The target is a limonene-1,2-epoxide hydrolase domain-containing protein from Betaproteobacteria.

Target sequence: MQSTLEQRNIDIVRNFCADWSKCSNQALLPYFTEDAVYHNMPWAPLKGHQAIGDFLAPFWSMLDSITFDVLNIAANGAVIFTERVDYFRFKNGGKLDLPVNGVFELNAEGKITQWREYWDLADWIKQGGPAG

Starting binder sequence: SDDDEDDPDDTLAQRSLKRQLREGRRELRNAAGRGMDEAEIGAAKWILIIARNNAGDPEQIRRLAERLKRLLDEALRRQAEAEQ

Modelled complex:
């Protein structure tokens, strides 16, 4: 059984995942606190809006589309777990379907303070991902 | 900033990889001025950001430097073919 607060947190994370299809820093950065940590586990973490935005901006230039398909989501208080497949479609014709487990920590205002992304770098490379 | 500058504790392999990344940054600036498309520029910038953030991982630096070189070589080859 999940509380009303846990359901609100789940809804925020679902909306965040859906908003990735907008391919826009303006759409995504407001979800994060100013000093949030975004950590793709195969790489070093990124701290703060500037670092997160600098990482995302050139990524949008490569994409035709991206969809986060959330298969399962659960909350334990302010910690939200997602199981997803992320579908990348690149302007150069490349396609990448990446299984991801993501963990989000939200503050009392519903902003993301921590986001950890667990996925397989070898799979990213095998499918031809950028920087792969 | 030059996060890939040589470090006194670097091995010879690490120094060589950091030098390759500095060279790749110079080549990107040159190729961008010659008409790389926006997706190619984005990919190159993304590789450089990840390499900078992982400067302490020589295997990742080596892989990223090789990927950057292939990307830039392909872009220059395509530009040369288009001029014919």
């Amino acid at each position: 059984m999940q509380s009303t607060l846990e359901q609100r947190n789940i809804d925020i994370v679902r909306n965040f995942c859906a908003d990735w299809s907008k391919c826009s820093n303006q759409a995504l950065l407001p979800y994060f606190t100013e000093d949030a940590v975004y950590h793709n586990m195969p790489w070093a973490p990124l701290k703060g809006h500037q670092a997160i935005g600098d990482f995302l901006a050139p990524f949008w230039s490569m994409l035709d589309s991206i969809t986060f398909d959330v298969l399962n989501i659960a909350a334990n208080g302010a910690v939200i777990f997602t199981e997803r497949v992320d579908y990348f479609r690149f302007k150069n014709g490349g396609k990448l379907d990446l299984p991801v487990n993501g963990v989000f920590e939200l503050n009392a205002e519903g902003k993301i303070t921590q986001w950890r992304e667990y996925w397989d770098l070898a799979d990213w490379i095998k499918q031809g991902g950028p920087a792969g | 900033s030059d996060d890939d500058e040589d470090d006194p504790d670097d091995t010879l392999a690490q120094r060589s990889l950091k030098r390759q990344l500095r060279e790749g940054r110079r080549e990107l600036r040159n190729a961008a001025g010659r008409g790389m498309d926006e997706a190619e520029i984005g990919a190159a910038k993304w590789i450089l950001i990840i390499a900078r953030n992982n400067a302490g991982d020589p295997e990742q630096i080596r892989r990223l430097a090789e990927r950057l070189k292939r990307l830039l070589d392909e872009a220059l080859r395509r530009q040369a073919e288009a001029e014919q």

Nothing was tested at the bench: all structures and all changes in binding are computed predictions.

## Round 1

The first swaps were A39→G + I47→V + L64→F. Binder A39 had rested against target K91, and I47 and L64 against target A131. Predicted binding fell far below that of the parent, meaning the best design so far, here the starting one. No reliable complex emerged. Glycine can loosen a helix, and phenylalanine may have crowded target A131.

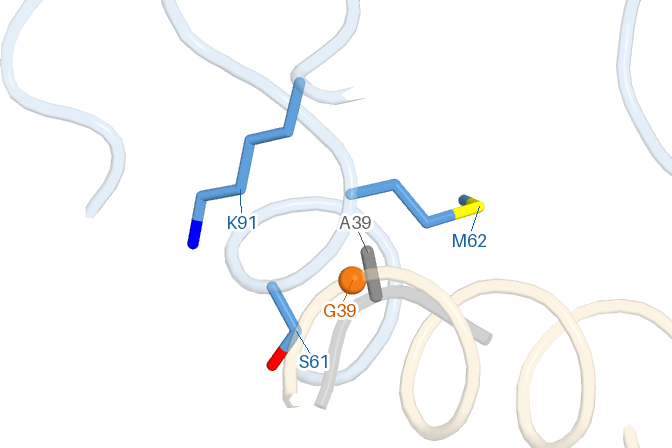
A39→G near target S61, M62 and K91, with the old side chain gray, the new one orange and target residues blue. Each close-up shows one of several predicted models, with close polar atoms joined by dashes; the discussion ignores those that don't recur across predictions.

## Round 2

In E38→Q + N54→F + L64→I, binder E38 had grazed target S61 and L64 had met target A131. Binder N54 had lain against target W43, hydrogen-bonding to the backbone of target A44. The variant was predicted to bind far less avidly than the parent, and its placement was uncertain. Phenylalanine's ring cannot replace that hydrogen bond, which is one possible cause.

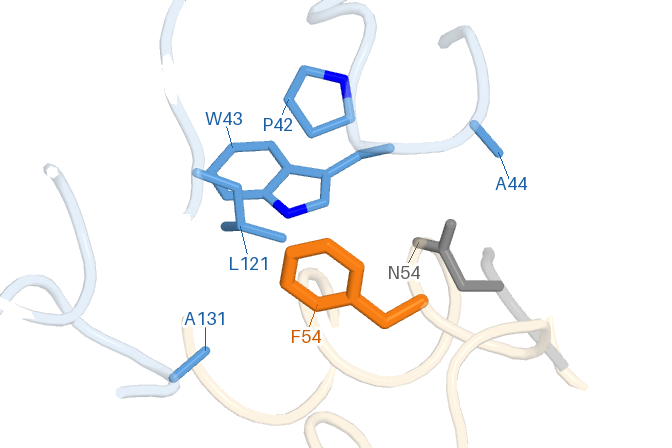
N54→F beside target P42, W43 and A44.

## Round 3

R63→F + L64→W changed neighbors on binder helix 3. Both had touched target A131, R63 through a hydrogen bond to its backbone, and R63 also leaned on target I125. Against the parent, the prediction was far weaker. No trustworthy pose was found, perhaps because this spot could not accommodate two rigid rings.

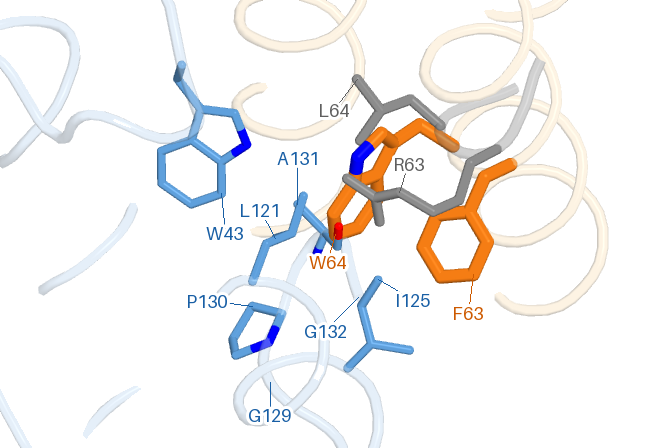
R63→F + L64→W laid onto the parent's pose, near target I125 and A131.

## Round 4

With I49→R + R67→F, the binder changed I49, which had contacted target F55, and R67, which had brushed target A131 and G132. What happened to predicted binding was a steep drop. The model could not dock the variant convincingly. A long, charged arginine may have been a poor substitute for a compact hydrophobic group beside target F55.

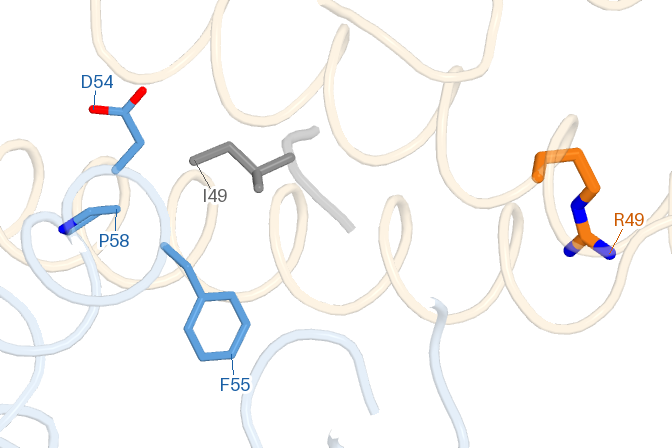
I49→R laid onto the parent's pose, near target D54, F55 and P58.

## Round 5

Next came A39→R + N53→H + L64→I. Binder A39 had touched target K91, N53 had skimmed target A44 and L46, and L64 had met target A131. These swaps on the binder sent computed binding far down from the parent, leaving no dependable pose. Arginine might have repelled target K91, though the three effects could not be separated.

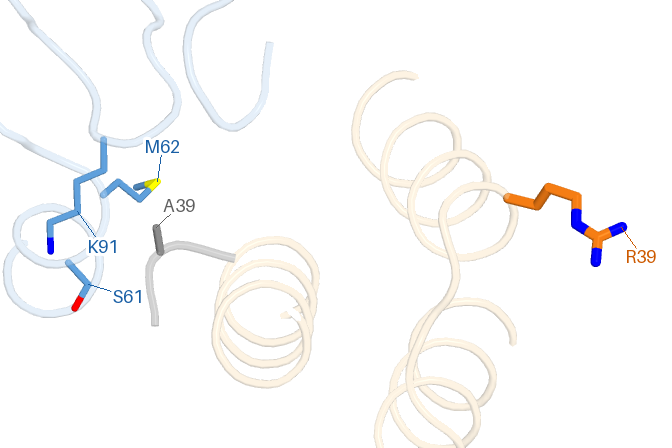
A39→R laid onto the parent's pose, near target S61, M62 and K91.

## Round 6

E38→Y + I49→T + N53→F all lay on binder helix 2. I49 had sat against target F55, while E38 made only glancing contact with target S61, as did N53 with target A44 and L46. The variant was expected to bind much less avidly than the parent. Its docking was unresolved; threonine possibly gave target F55 too polar a partner.

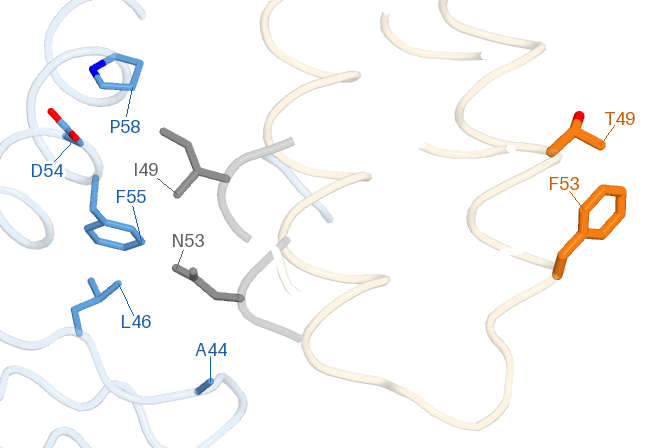
I49→T + N53→F laid onto the parent's pose, near target A44, L46 and F55.

## Round 7

E38→A + W46→I paired the binder's light contact at target S61 with its most extensive one. Binder W46 had nestled among target W43, F55, F59, M62, W124, P130 and A131, and hydrogen-bonded to the F55 backbone. Relative to the parent, modelled binding was far weaker, with no credible complex. Isoleucine was probably too small to fill this hydrophobic pocket.

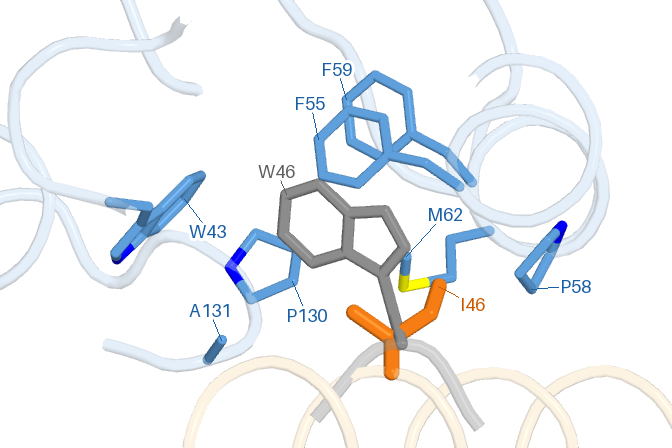
W46→I laid onto the parent's pose, among target W43, F55, F59 and M62.

## Round 8

N53→F + R67→F placed aromatic rings at the binder's margins, where N53 had grazed target A44 and L46, and R67 target A131 and G132. Predicted binding went down sharply, and no pose could be trusted. Such faint original contacts did not explain the size of the loss.

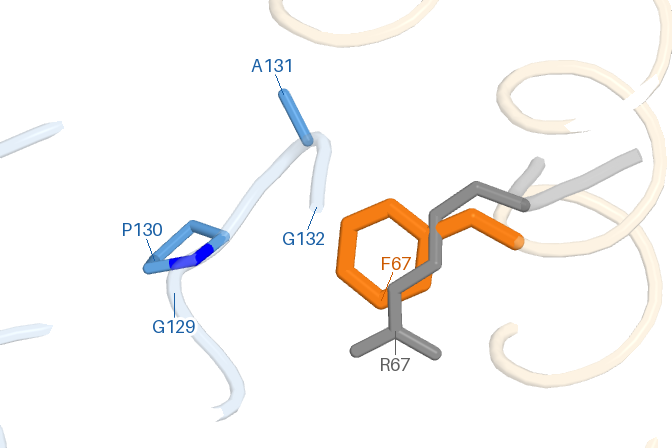
R67→F laid onto the parent's pose, near target P130, A131 and G132.

## Round 9

R63→F + R67→Q replaced two arginines on binder helix 3. R63 had engaged target I125 and the backbone of target A131, while R67 lay loosely by target A131 and G132. The pair put computed binding far below the parent's, without a settled pose. Losing arginine's hydrogen bond, or the positive charge, may have mattered.

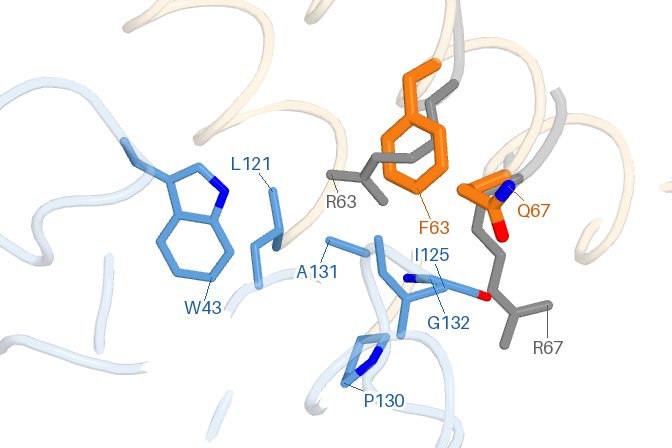
R63→F + R67→Q near target I125, A131 and G132.

## Round 10

A43→P + R63→Y + R67→Q changed the same arginines facing target A131, along with binder A43, which had touched target M62. The variant was predicted to bind far less avidly than the parent and could not be placed reliably. Proline lacks the backbone NH that a helix needs, so it may have distorted helix 2 just before binder W46.

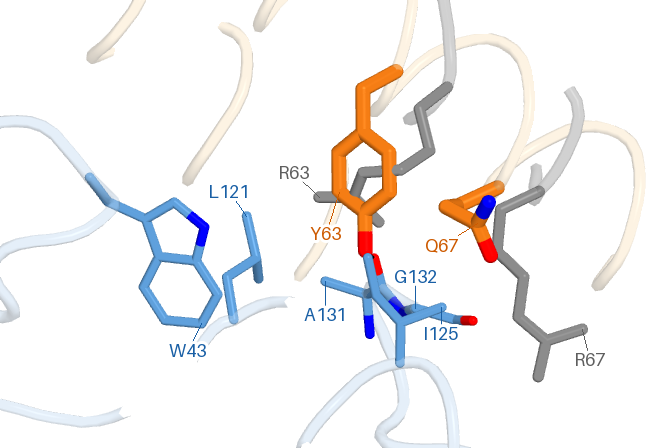
R63→Y + R67→Q near target W43, I125 and A131.

## Round 11

A43→E + I49→V altered the binder residues that had rested on target M62 and F55, respectively. Against the parent, predicted binding was far stronger, and this variant became the new parent.

Binder E43 kept target M62, reached target P130 and hydrogen-bonded to the backbone of target A131. Binder V49 touched target D54 as well as F55. Elsewhere, binder E38 settled against target S61 and formed a salt bridge with target K91, and binder W46 added target P58. Glutamate's reach and valine's smaller bulk may together have seated helix 2 better, but neither swap was tried alone.

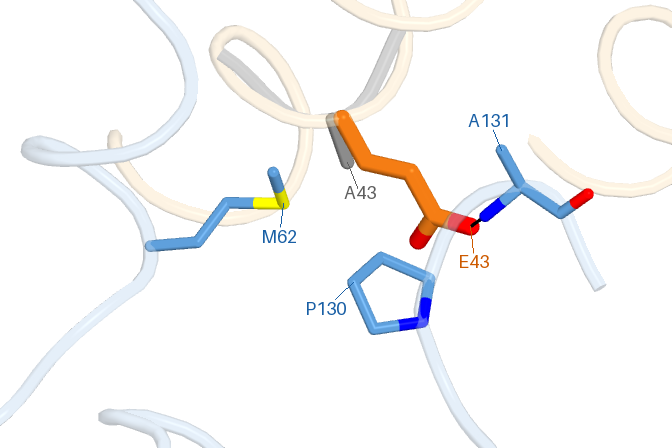
A43→E beside target M62, P130 and A131.

## Round 12

The swaps were K45→E + W46→F + I50→N. Binder K45 had touched target P58, W46 had filled the hydrophobic pocket, and I50 had lain against target W43 and F55. What happened to modelled binding was that it went down.

Binder E45 still met target P58. F46 kept most of the pocket but lost target W124 and the hydrogen bond to target F55, while N50 only brushed target W43 and A131. Binder E43 and R63 lost their hydrogen bonds to target A131, suggesting a generally looser fit.

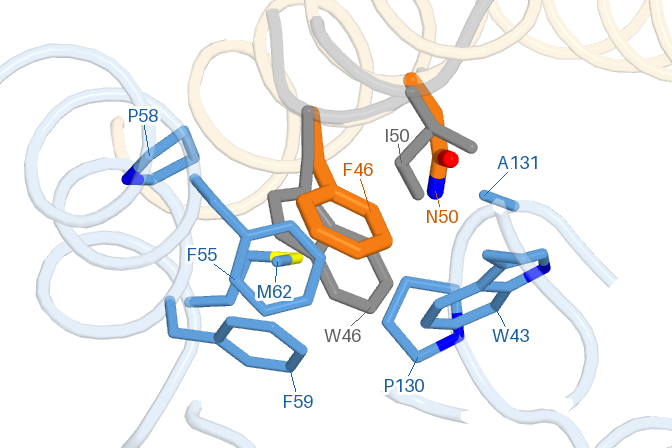
W46→F + I50→N among target W43, F55, F59 and M62.

## Round 13

In E43→D + R52→W + R63→M, binder E43 and R63 had both hydrogen-bonded to the backbone of target A131. E43 had also touched target M62 and P130, and R52 had skimmed target D54. The swaps brought predicted binding far down from the parent, and no clear pose remained. Aspartate's shorter reach and methionine's nonpolar end might have left that target loop unsupported.

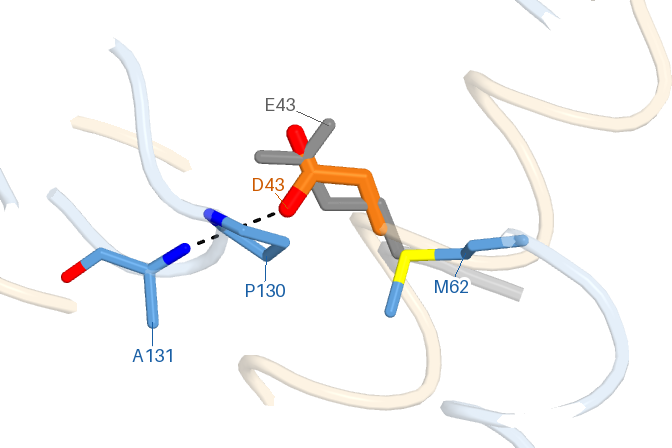
E43→D beside target M62, P130 and A131.

## Round 14

V49→I + I50→F enlarged adjacent binder residues. V49 had contacted target D54 and F55, and I50 target W43 and F55. The variant was expected to bind less avidly than the parent.

Binder I49 retained only target D54, and F50 met target W43 and A131, so both had left target F55. Binder E43 also lost target P130 and its hydrogen bond to target A131. The added bulk may have shifted helix 2.

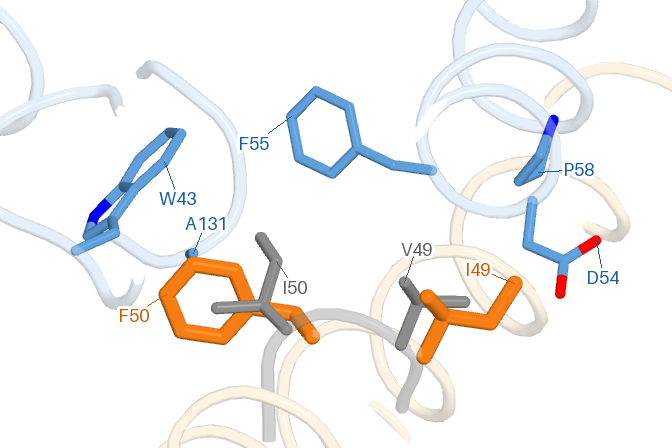
V49→I + I50→F near target W43, D54, F55 and A131.

## Round 15

E38→K + N54→R + L64→E changed the charge at three binder positions. E38 had formed the salt bridge with target K91, N54 had engaged target W43 and the A44 backbone, and L64 had touched target A131. Compared with the parent, the prediction was far weaker, with no believable docking. Lysine plausibly turned attraction to target K91 into repulsion, and arginine may have been too long to stand in for binder N54.

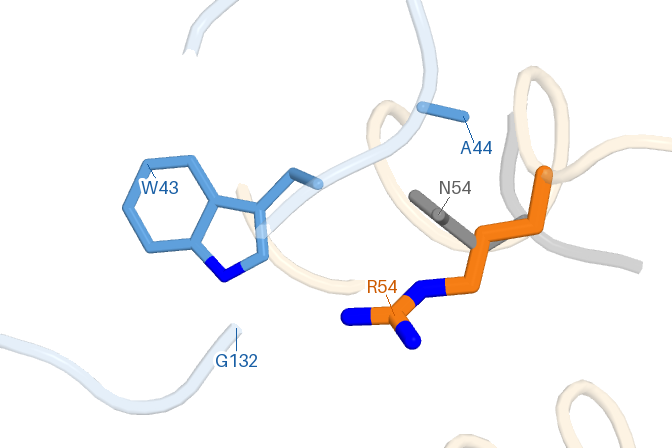
N54→R near target W43, A44 and G132.

## Round 16

K45→E + I50→N revisited the binder's contacts with target P58 and with target W43 and F55, this time keeping W46. Computed binding went down from the parent's level.

Binder E45 stayed on target P58, and N50 touched target F55 and G132 but not W43. Binder W46, Q60 and L64 gained contact with target G132, yet W46 lost target W124 and E43 lost its hydrogen bond. The round 12 loss therefore did not seem to depend on replacing the tryptophan alone.

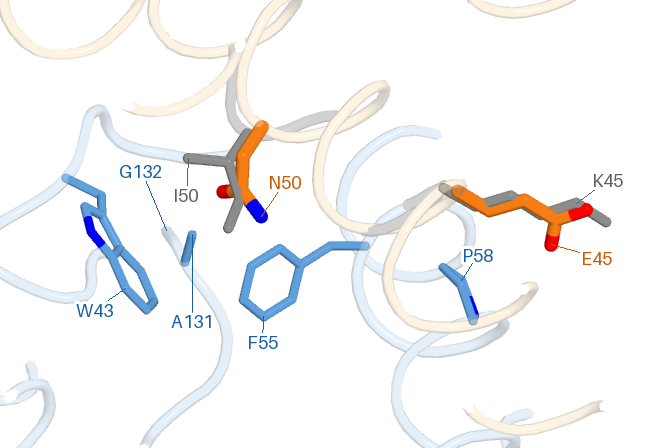
K45→E + I50→N near target W43, F55, P58 and G132.

## Round 17

W46→F + I50→N kept binder K45 while changing the pocket residue and its neighbor against target W43 and F55. With this pair on the binder, predicted binding was down versus the parent.

Binder F46 again lacked target W124 and the backbone hydrogen bond, and N50 touched only target A131. Binder E43 and Q60 lost hydrogen bonds to target A131 and P42, respectively. Phenylalanine may have filled the pocket less well, but I50→N was shared with rounds 12 and 16 and could also have contributed.

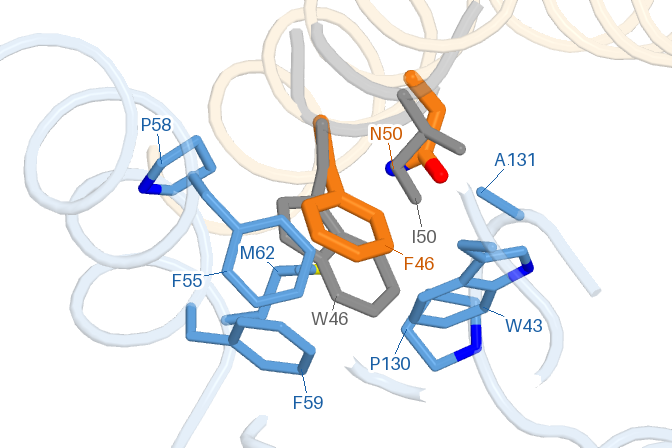
W46→F + I50→N among target W43, F55, M62 and A131.

## Round 18

D4→V + I50→N + L64→A included a binder loop residue, D4, that made no lasting contact with the target. Binder I50 had met target W43 and F55, and L64 target A131. The variant was predicted to bind more avidly than the parent, and it took over that role.

Binder V4 still made no lasting contact, N50 lay against target W43, and A64 just grazed target A131. Binder Q60 gained a hydrogen bond to target W43, while E43 and W46 lost theirs to the target backbone. The contacts did not readily explain the gain. Alanine may have made room near target A131, and the effect of N50 apparently depended on the accompanying swaps.

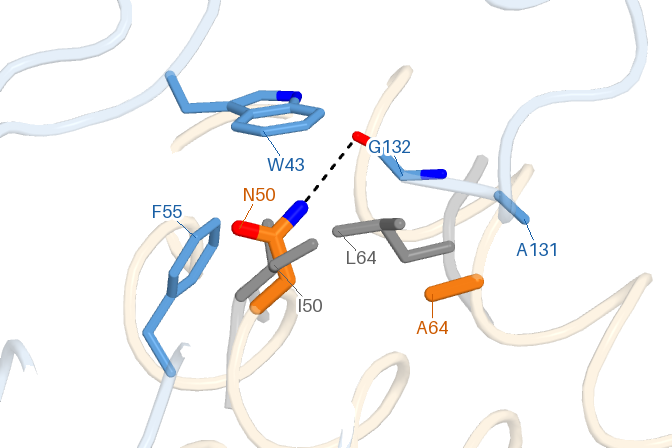
I50→N + L64→A near target W43, F55, A131 and G132.

## Round 19

In I47→M + N54→Y + A64→M, binder I47 and A64 had only brushed target A131, while N54 had touched target W43 and hydrogen-bonded to the A44 backbone. Against the parent, modelled binding was far weaker, and the pose was undetermined. Tyrosine may have fitted poorly in asparagine's place, and the methionines may have crowded target A131.

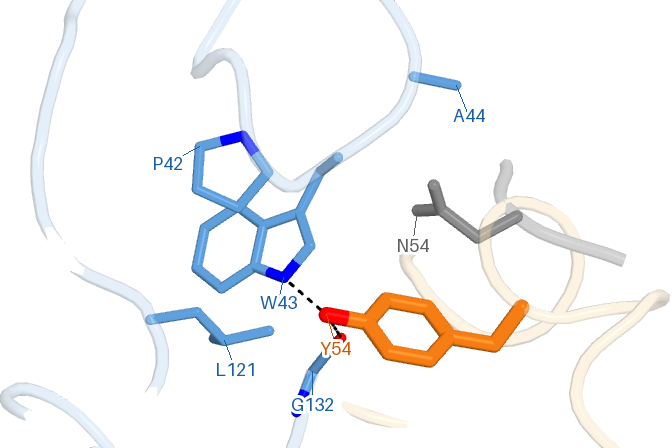
N54→Y near target P42, W43 and A44.

## What the predictions favor

The best design was that of round 18, carrying D4→V + A43→E + I49→V + I50→N + L64→A. It had a confidently modelled interface and was predicted to bind far better than the start.

Final binder sequence: SDDVEDDPDDTLAQRSLKRQLREGRRELRNAAGRGMDEAEIGEAKWILVNARNNAGDPEQIRRAAERLKRLLDEALRRQAEAEQ

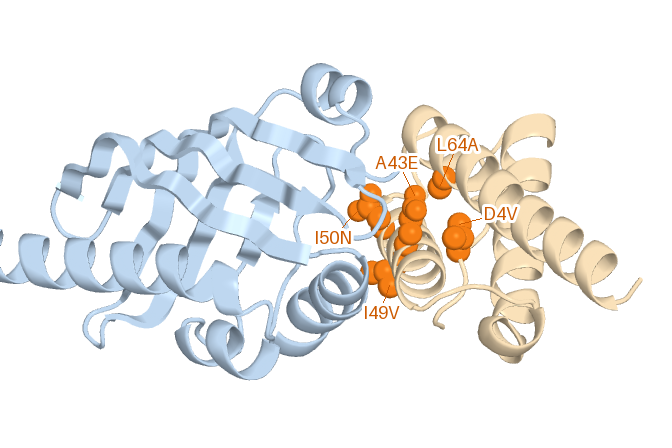
The whole final complex, with the target pale blue, the binder pale orange and side chains that differ from the start as orange spheres.

Every round combined swaps, so preferences at single positions remain inferences. The predictions favored a large aromatic anchor, binder W46, against target W43, F55, P58, F59, M62 and P130. Around it they favored polar side chains: binder N50, N54 and Q60 at target W43, with N54 bonded to the target A44 backbone, and E43 beside target M62. Binder R63 and R67 lay against target I125 and A131, respectively. Small residues appeared to suit binder position 39, by target K91, and positions 49 and 64.

The predictions argued against shrinking binder W46, replacing N54 with a ring or arginine, or exchanging R63 for an aromatic residue or methionine. They also disfavored variants with proline or glycine in helix 2, new positive charge facing target K91, or extra bulk near target A131.